Researcher: The target is a Collinsella acylphosphatase: MTPQTCVDEILSAGSTEDIIRVHVLFCGPVQGVGFRWNMQSFAEEAGVAGWVKNLPDGATVEAELEGTRIAVAQLIARMDAHYEQFDAWFPSRFEVGSWREVSLQHDTSFTVRR

The starting nanobody is: EVQLLESGGGLVQPGGSLRLSCAASGFLISESQMSWVRQAPGKGPEWVSGIDPDDGEKYYADSVKGRFTISRDNSKNTLYLQMNSLRAEDTAVYYCARFLHPTHPGHSDYRGQGTLVTVSS

Predicted starting complex, target first:
Amino acid sequence: MTPQTCVDEILSAGSTEDIIRVHVLFCGPVQGVGFRWNMQSFAEEAGVAGWVKNLPDGATVEAELEGTRIAVAQLIARMDAHYEQFDAWFPSRFEVGSWREVSLQHDTSFTVRR
Amino acid sequence: EVQLLESGGGLVQPGGSLRLSCAASGFLISESQMSWVRQAPGKGPEWVSGIDPDDGEKYYADSVKGRFTISRDNSKNTLYLQMNSLRAEDTAVYYCARFLHPTHPGHSDYRGQGTLVTVSS
């Protein structure tokens, strides 16, 4: 699905002020292009906790994002906007392979995992 | 001023090896996501390999796994690509690239001018 479709689905699933945690797979040219580090920076600014890591397939980034529904959705939208505005000799556009709501873990920070 | 200068390309037979180098200046390669990207004639750019900032975790496209090794020498501020078991389909211009560091507000896709690798029997 497109990032915008993912954002719309997350926002429509409940109240913007709910505290949620989502598991997300990001697909495309998302490894070796600073994707995880940008997500960490944007998550810290948005007050979203959780983690992000590269999967061994070379093409997928896995994350769990915990915060208000609006903050989680805005983080994904900001990642999409960032790569849309990217001055791209190398296109870094991504898609969302899947997302689902998962149990809260009450994380207080956003980390890049191995 | 950021600069990336690739070298080490050339003509090689199938099954041969080459080592590419990328001398960086104006920033520390240890603090950036560094990658090799190649562009074959008439094709779009293809990501080949990357090395993470700080801990230096390495990533490879499936097409080069087991044949190519990315590395860096932080004291020389230089990125390397060891290319073994070369095939005709590896023929391309190889670019050293810096992708965005999360602490910088601007986007900084930098690439060098590239170095040509030709694999021909």

What does the site look like?

Modeller: All structures and binding changes here are computed predictions, not laboratory measurements. Numbering is sequential, without an antibody scheme. The binder's V37, P45, W47 and F99 gather around a hydrophobic target loop carrying W89 and F90. Its Q33 and S35 meet the loop at target G32. In CDR2, D52 and D55 form salt bridges with target R36 and R114 respectively, and P53 rests against target W37.

Researcher: Does Y to E at position 59 leave binding unchanged?

Modeller: Yes, predicted binding is about unchanged. This CDR2 position gives up packing and a hydrogen bond to target R36 but bonds to target N54, which may compensate. Only improvements enter the parent sequence, so tyrosine stays.

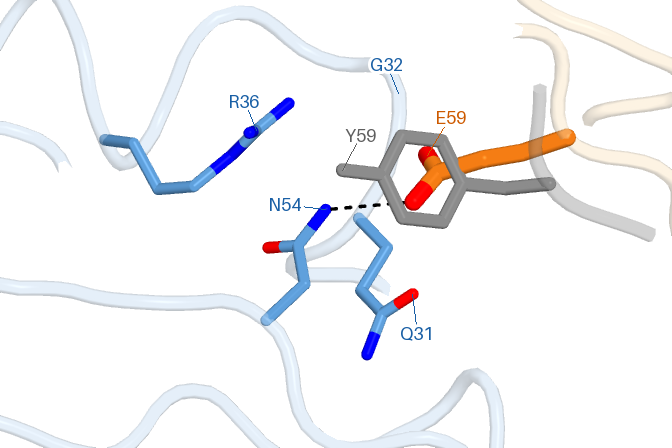
Y to E at position 59 near target R36 and N54, with the old side chain gray, the new orange and target residues blue. Only one of the repeated predictions is pictured each time, with dashes for its possible hydrogen bonds; only those that persist from model to model count as bonds in the text.

Researcher: Keep, cut or indifferent: S to H at 35, D to Q at 55 and Y to T at 59?

Modeller: Cut; predicted binding worsens. The original residues bond to target G32, R114 and R36, and the candidate has no reliable placement. Any of the edits could be responsible.

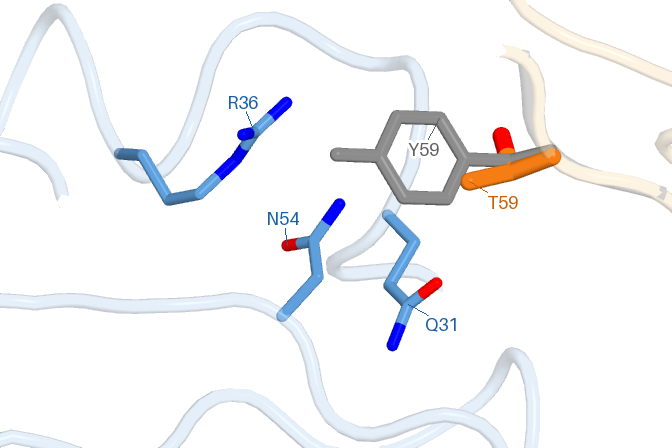
Y to T at 59, overlaid on the parent pose near target Q31, R36 and N54.

Researcher: Briefly: D to F at 52 with H to T at 107, and binding?

Modeller: The pair is predicted to impair it, and the pose is uncertain. Phenylalanine cannot form the salt bridge to target R36, a likelier cost than changing CDR3's H107, which only grazes target F86.

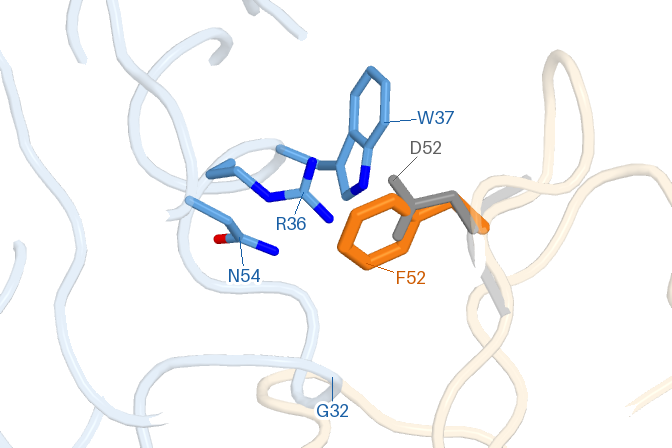
D to F at 52, overlaid on the parent pose near target R36 and W37.

Researcher: After H to D at 107, does binding go down?

Modeller: No, it is predicted to stay level. Aspartate makes no lasting target contact, so histidine's faint one seems dispensable.

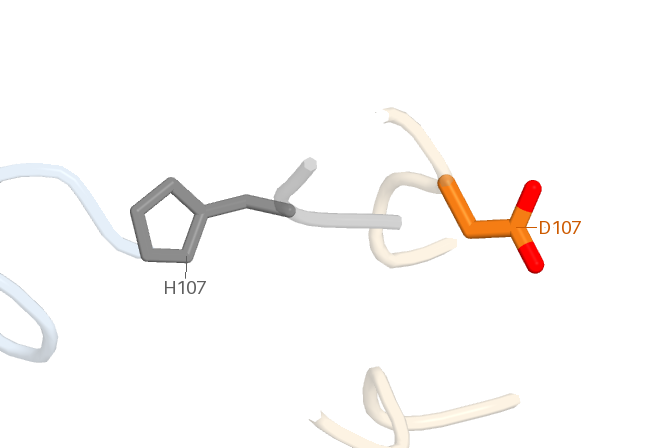
H to D at 107, with the parent overlaid on the new pose and no target residue close enough to draw.

Researcher: Judge F to I at 99 with P to L at 102: does binding drop?

Modeller: No, modelled binding holds steady. In CDR3, isoleucine preserves hydrophobic contact with target V33 and F90. Leucine loses proline's contact with target W37 and merely brushes target S41.

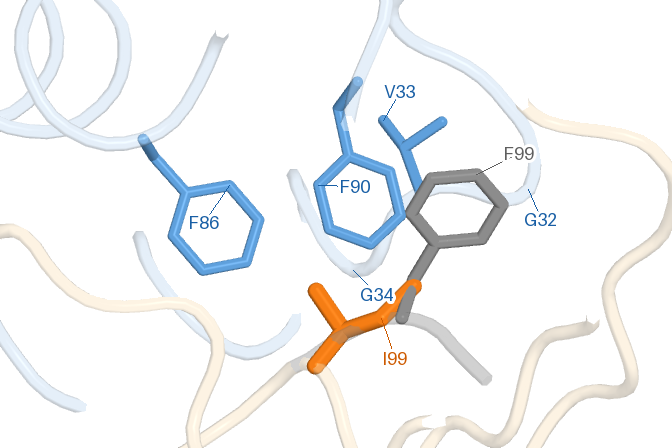
F to I at 99, beside target V33, F86 and F90.

Researcher: Is L to Q at 100 worse at binding than the parent sequence?

Modeller: No, the predictions are comparable. Leucine skims target G34, N38 and H82, while polar glutamine settles against N38 without evident benefit.

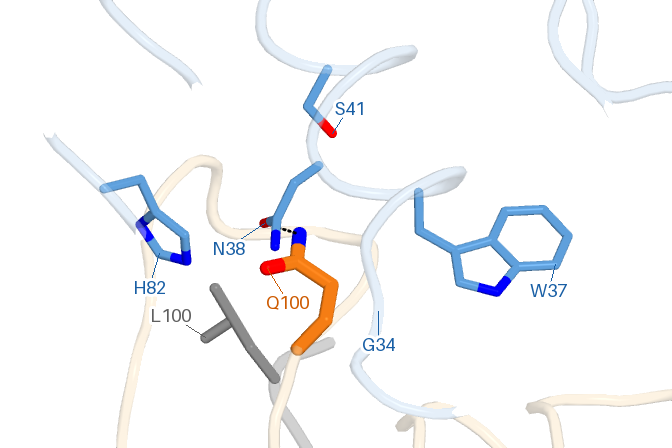
L to Q at 100, beside target W37, N38 and H82.

Researcher: Do D to I at 52, Y to R at 59 and L to M at 100 leave binding unchanged?

Modeller: No, predicted binding goes down, with no dependable pose. Removing an acid and adding a positive charge beside target R36 could turn attraction into repulsion.

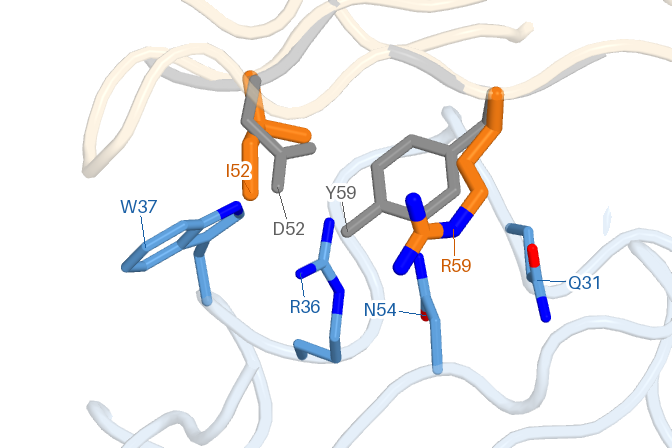
Y to R at 59 and D to I at 52, overlaid on the parent pose near target R36, W37 and N54.

Researcher: Give me a call on Q to Y at 33, P to I at 102 and H to L at 107.

Modeller: Cut; modelled binding worsens. Q33 in CDR1 lies against target G32 and G34, where a ring may be too bulky, but the pose is too uncertain to assign blame.

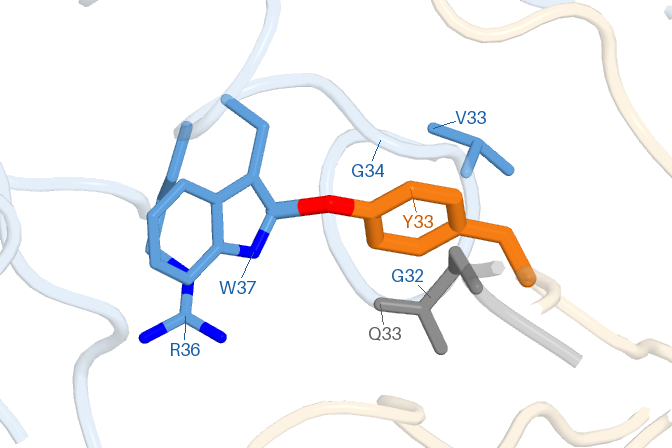
Q to Y at 33, beside target G32, G34 and W37.

Researcher: Briefly: S to Y at 35, D to T at 52 and D to F at 55?

Modeller: They impair predicted binding, and no trustworthy pose emerges. Acids that pair with target R36 and R114 disappear, and tyrosine may crowd the spot where serine bonds to target G32.

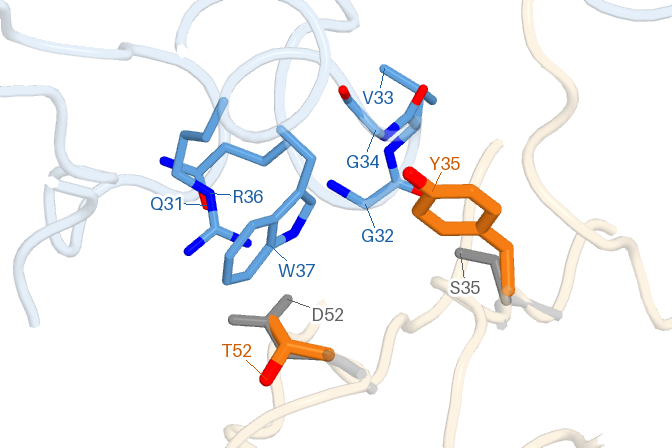
S to Y at 35 and D to T at 52, overlaid on the parent pose near target G32, R36 and W37.

Researcher: After H to W at 101 and T to R at 103, does binding go down?

Modeller: No, predicted binding goes up, and both CDR3 edits join the parent sequence. Neither old residue holds a steady contact. Tryptophan lies against target F42, and its backbone bonds to target N38. Arginine has no stable partner, so tryptophan may matter more, though neither edit is isolated.

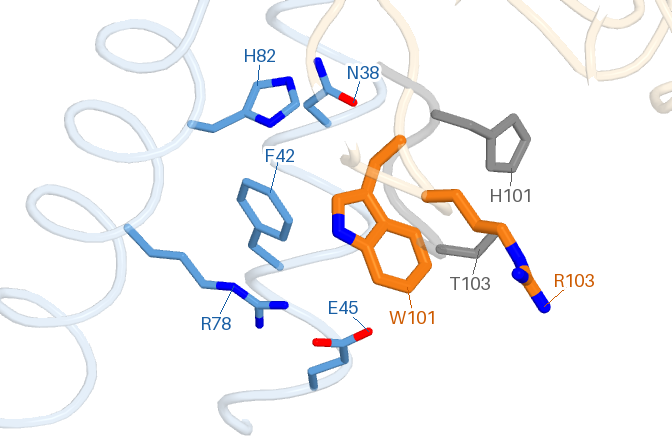
H to W at 101 and T to R at 103 near target N38, F42 and E45, with the parent overlaid on the new pose.

Researcher: Judge F to Y at 99: does binding drop?

Modeller: Yes, it is predicted to drop. The ring still meets target V33, F86 and F90, and tyrosine bonds to target N38 and H82. However, binder S35 loses its bond to target G32, and binder P45 leaves target F90. Accommodating the hydroxyl may cost more than it returns.

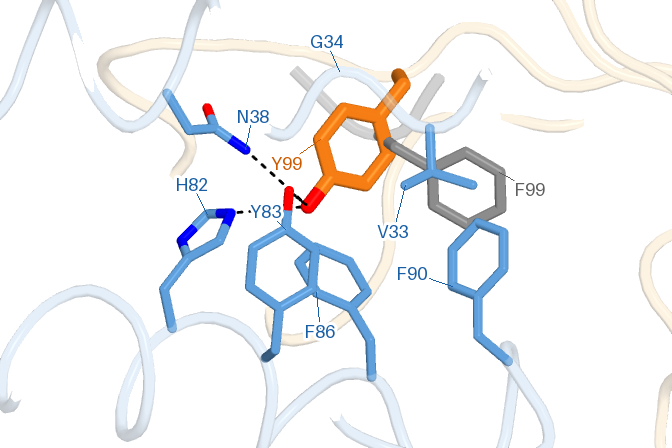
F to Y at 99, among target N38, H82, F86 and F90.

Researcher: Is D to E at 52 worse than the parent sequence?

Modeller: Yes, predicted binding is worse, and the placement is unreliable. The charge is unchanged, so the longer side chain may fit poorly beside target R36 and W37.

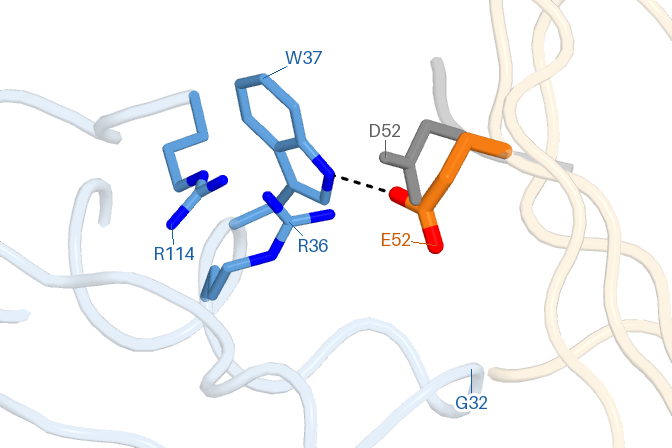
D to E at 52, near target R36, W37 and R114.

Researcher: Does Q to A at 33 leave binding unchanged?

Modeller: No, predicted binding goes up, and alanine is carried forward. It gives up glutamine's packing and hydrogen bond at the target's G32 loop. Meanwhile, binder Y95 gains contact with target W89, binder Y110 with target F86, and binder F99 adds a backbone bond to target H82. A smaller residue may let the whole face seat better.

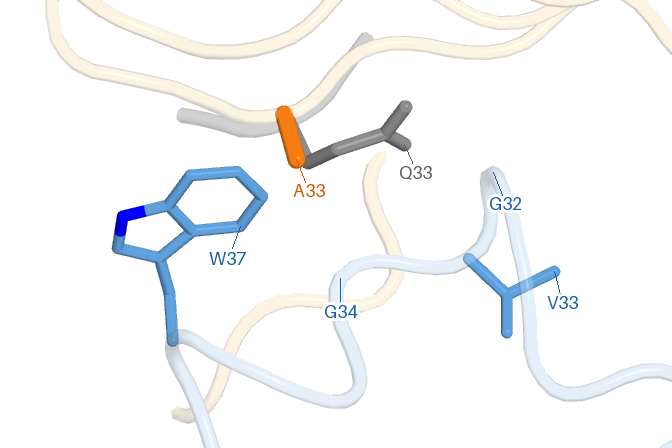
Q to A at 33, beside target G32, G34 and W37.

Researcher: Keep, cut or indifferent: G to H at 50 with W to P at 101?

Modeller: Cut; predicted binding worsens sharply, with no credible pose. Histidine adds bulk in CDR2 near target G32, while proline lacks tryptophan's aromatic surface and backbone NH. Either could hurt.

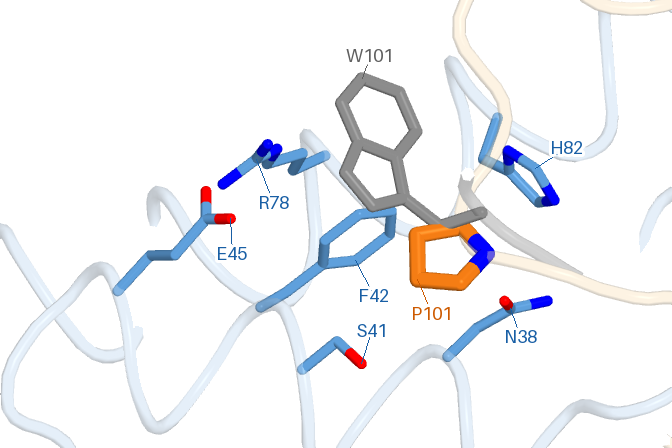
W to P at 101, overlaid on the parent pose near target N38 and F42.

Researcher: Briefly: E to D at 57 with L to P at 100?

Modeller: They impair modelled binding. The shorter CDR2 acid keeps its salt bridge to target R114. Proline sits against target N38, but binder F99 loses its backbone bonds to target N38 and H82, suggesting that proline distorts CDR3.

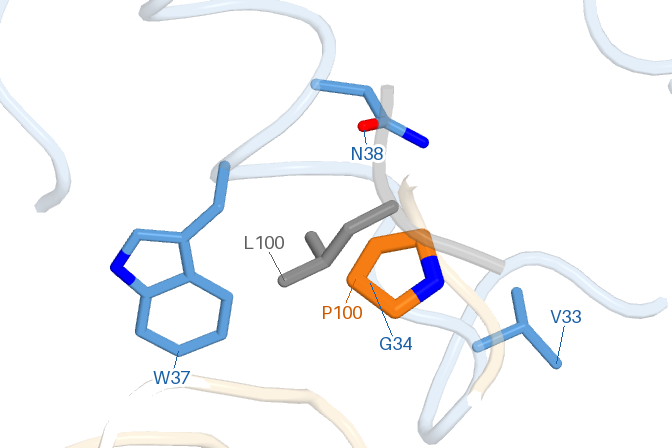
L to P at 100, beside target G34, W37 and N38.

Researcher: After D to E at 52 and W to D at 101, does binding go down?

Modeller: Yes, predicted binding falls a long way. The salt bridge to target R36 survives, but the pose shifts. Position 101 loses its contact with target F42, and binder backbone bonds to target N38 disappear. The edits' shares cannot be separated here.

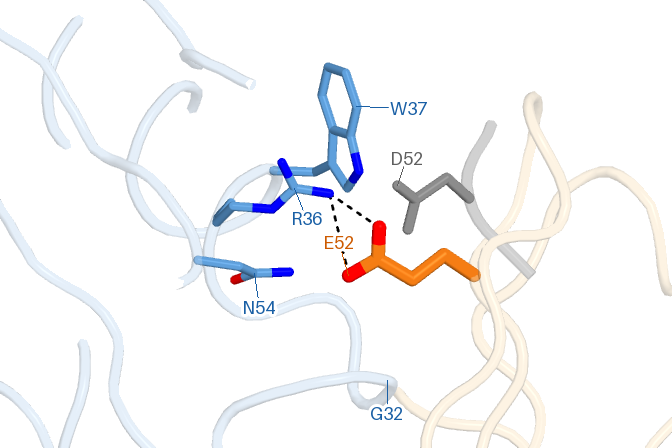
D to E at 52, near target G32, R36 and N54.

Researcher: Judge P to V at 53, E to D at 57 and F to V at 99: does binding drop?

Modeller: Yes, it is predicted to drop steeply, and the pose is unresolved. Valine at 99 may underfill the space among target V33, F86, W89 and F90, and replacing P53 may disturb packing against target W37.

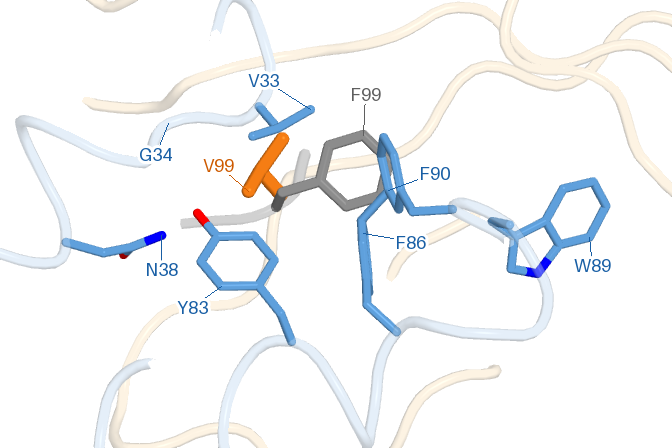
F to V at 99, among target V33, F86, W89 and F90.

Researcher: With A33 in place, is D to E at 52 alone worse than the parent sequence?

Modeller: Yes, predicted binding is far worse. Glutamate still pairs with target R36, and binder F99 loses contact with target W89. The contacts do not explain so large a fall.

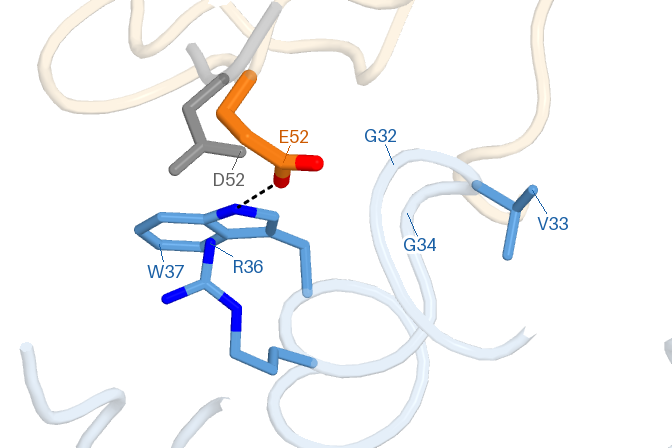
D to E at 52, near target G34, R36 and W37.

Researcher: Do S to D at 32, F to W at 99 and W to G at 101 leave binding unchanged?

Modeller: No, predicted binding goes up, and all three are kept. W99 retains contact with target V33, F86 and F90, though not W89, and keeps the backbone bonds. Glycine relinquishes target F42, which binder P102 takes up, perhaps helped by a more flexible loop. D32 in CDR1, like serine, has no stable contact. No edit alone can take the credit.

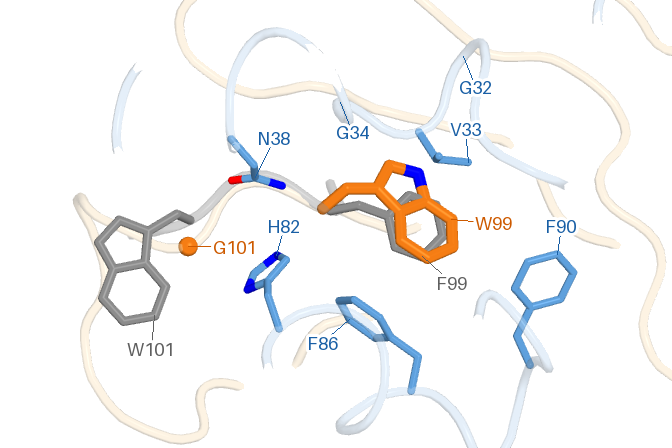
F to W at 99 and W to G at 101, near target V33, N38, H82, F86 and F90.

Researcher: Which candidate is best overall?

Modeller: That one, predicted to bind far better than the start. It carries D32, A33, W99, G101 and R103: EVQLLESGGGLVQPGGSLRLSCAASGFLISEDAMSWVRQAPGKGPEWVSGIDPDDGEKYYADSVKGRFTISRDNSKNTLYLQMNSLRAEDTAVYYCARWLGPRHPGHSDYRGQGTLVTVSS

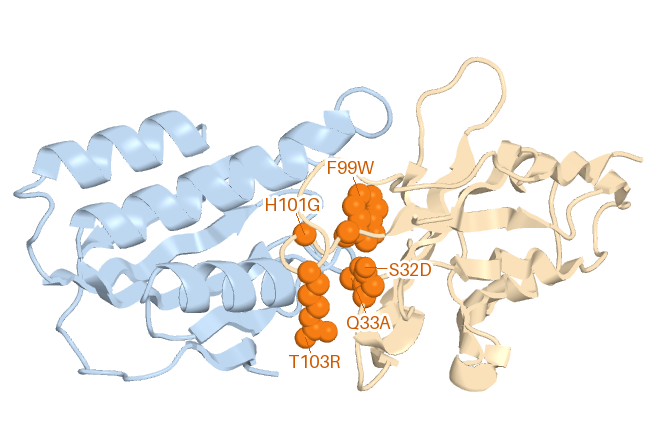
The final complex, with the target pale blue, the binder pale orange and side chains that differ from the start as orange spheres.

Researcher: What does this target want from a binder?

Modeller: The predictions favor acids at binder positions 52, 55 and 57 facing target R36 and R114. Position 52 specifically prefers aspartate, since even glutamate fares worse.

They also favor hydrophobic cover for target V33, F86, W89 and F90, supplied by framework V37, P45, W47 and Y95 with CDR3 positions 99 and 110. Phenylalanine, isoleucine and tryptophan at 99 all appear in candidates that hold or improve. Small residues seem to suit the target's G32 loop, most clearly alanine at binder position 33. CDR3 does well when its backbone bonds to target N38 and H82 and either position 101 or 102 covers target F42.

The predictions argue against replacing binder D52 or putting tyrosine at 99. Bulk at 33, 35 or 50, valine at 99 and proline at 100 or 101 also look risky, though that evidence comes only from combined edits.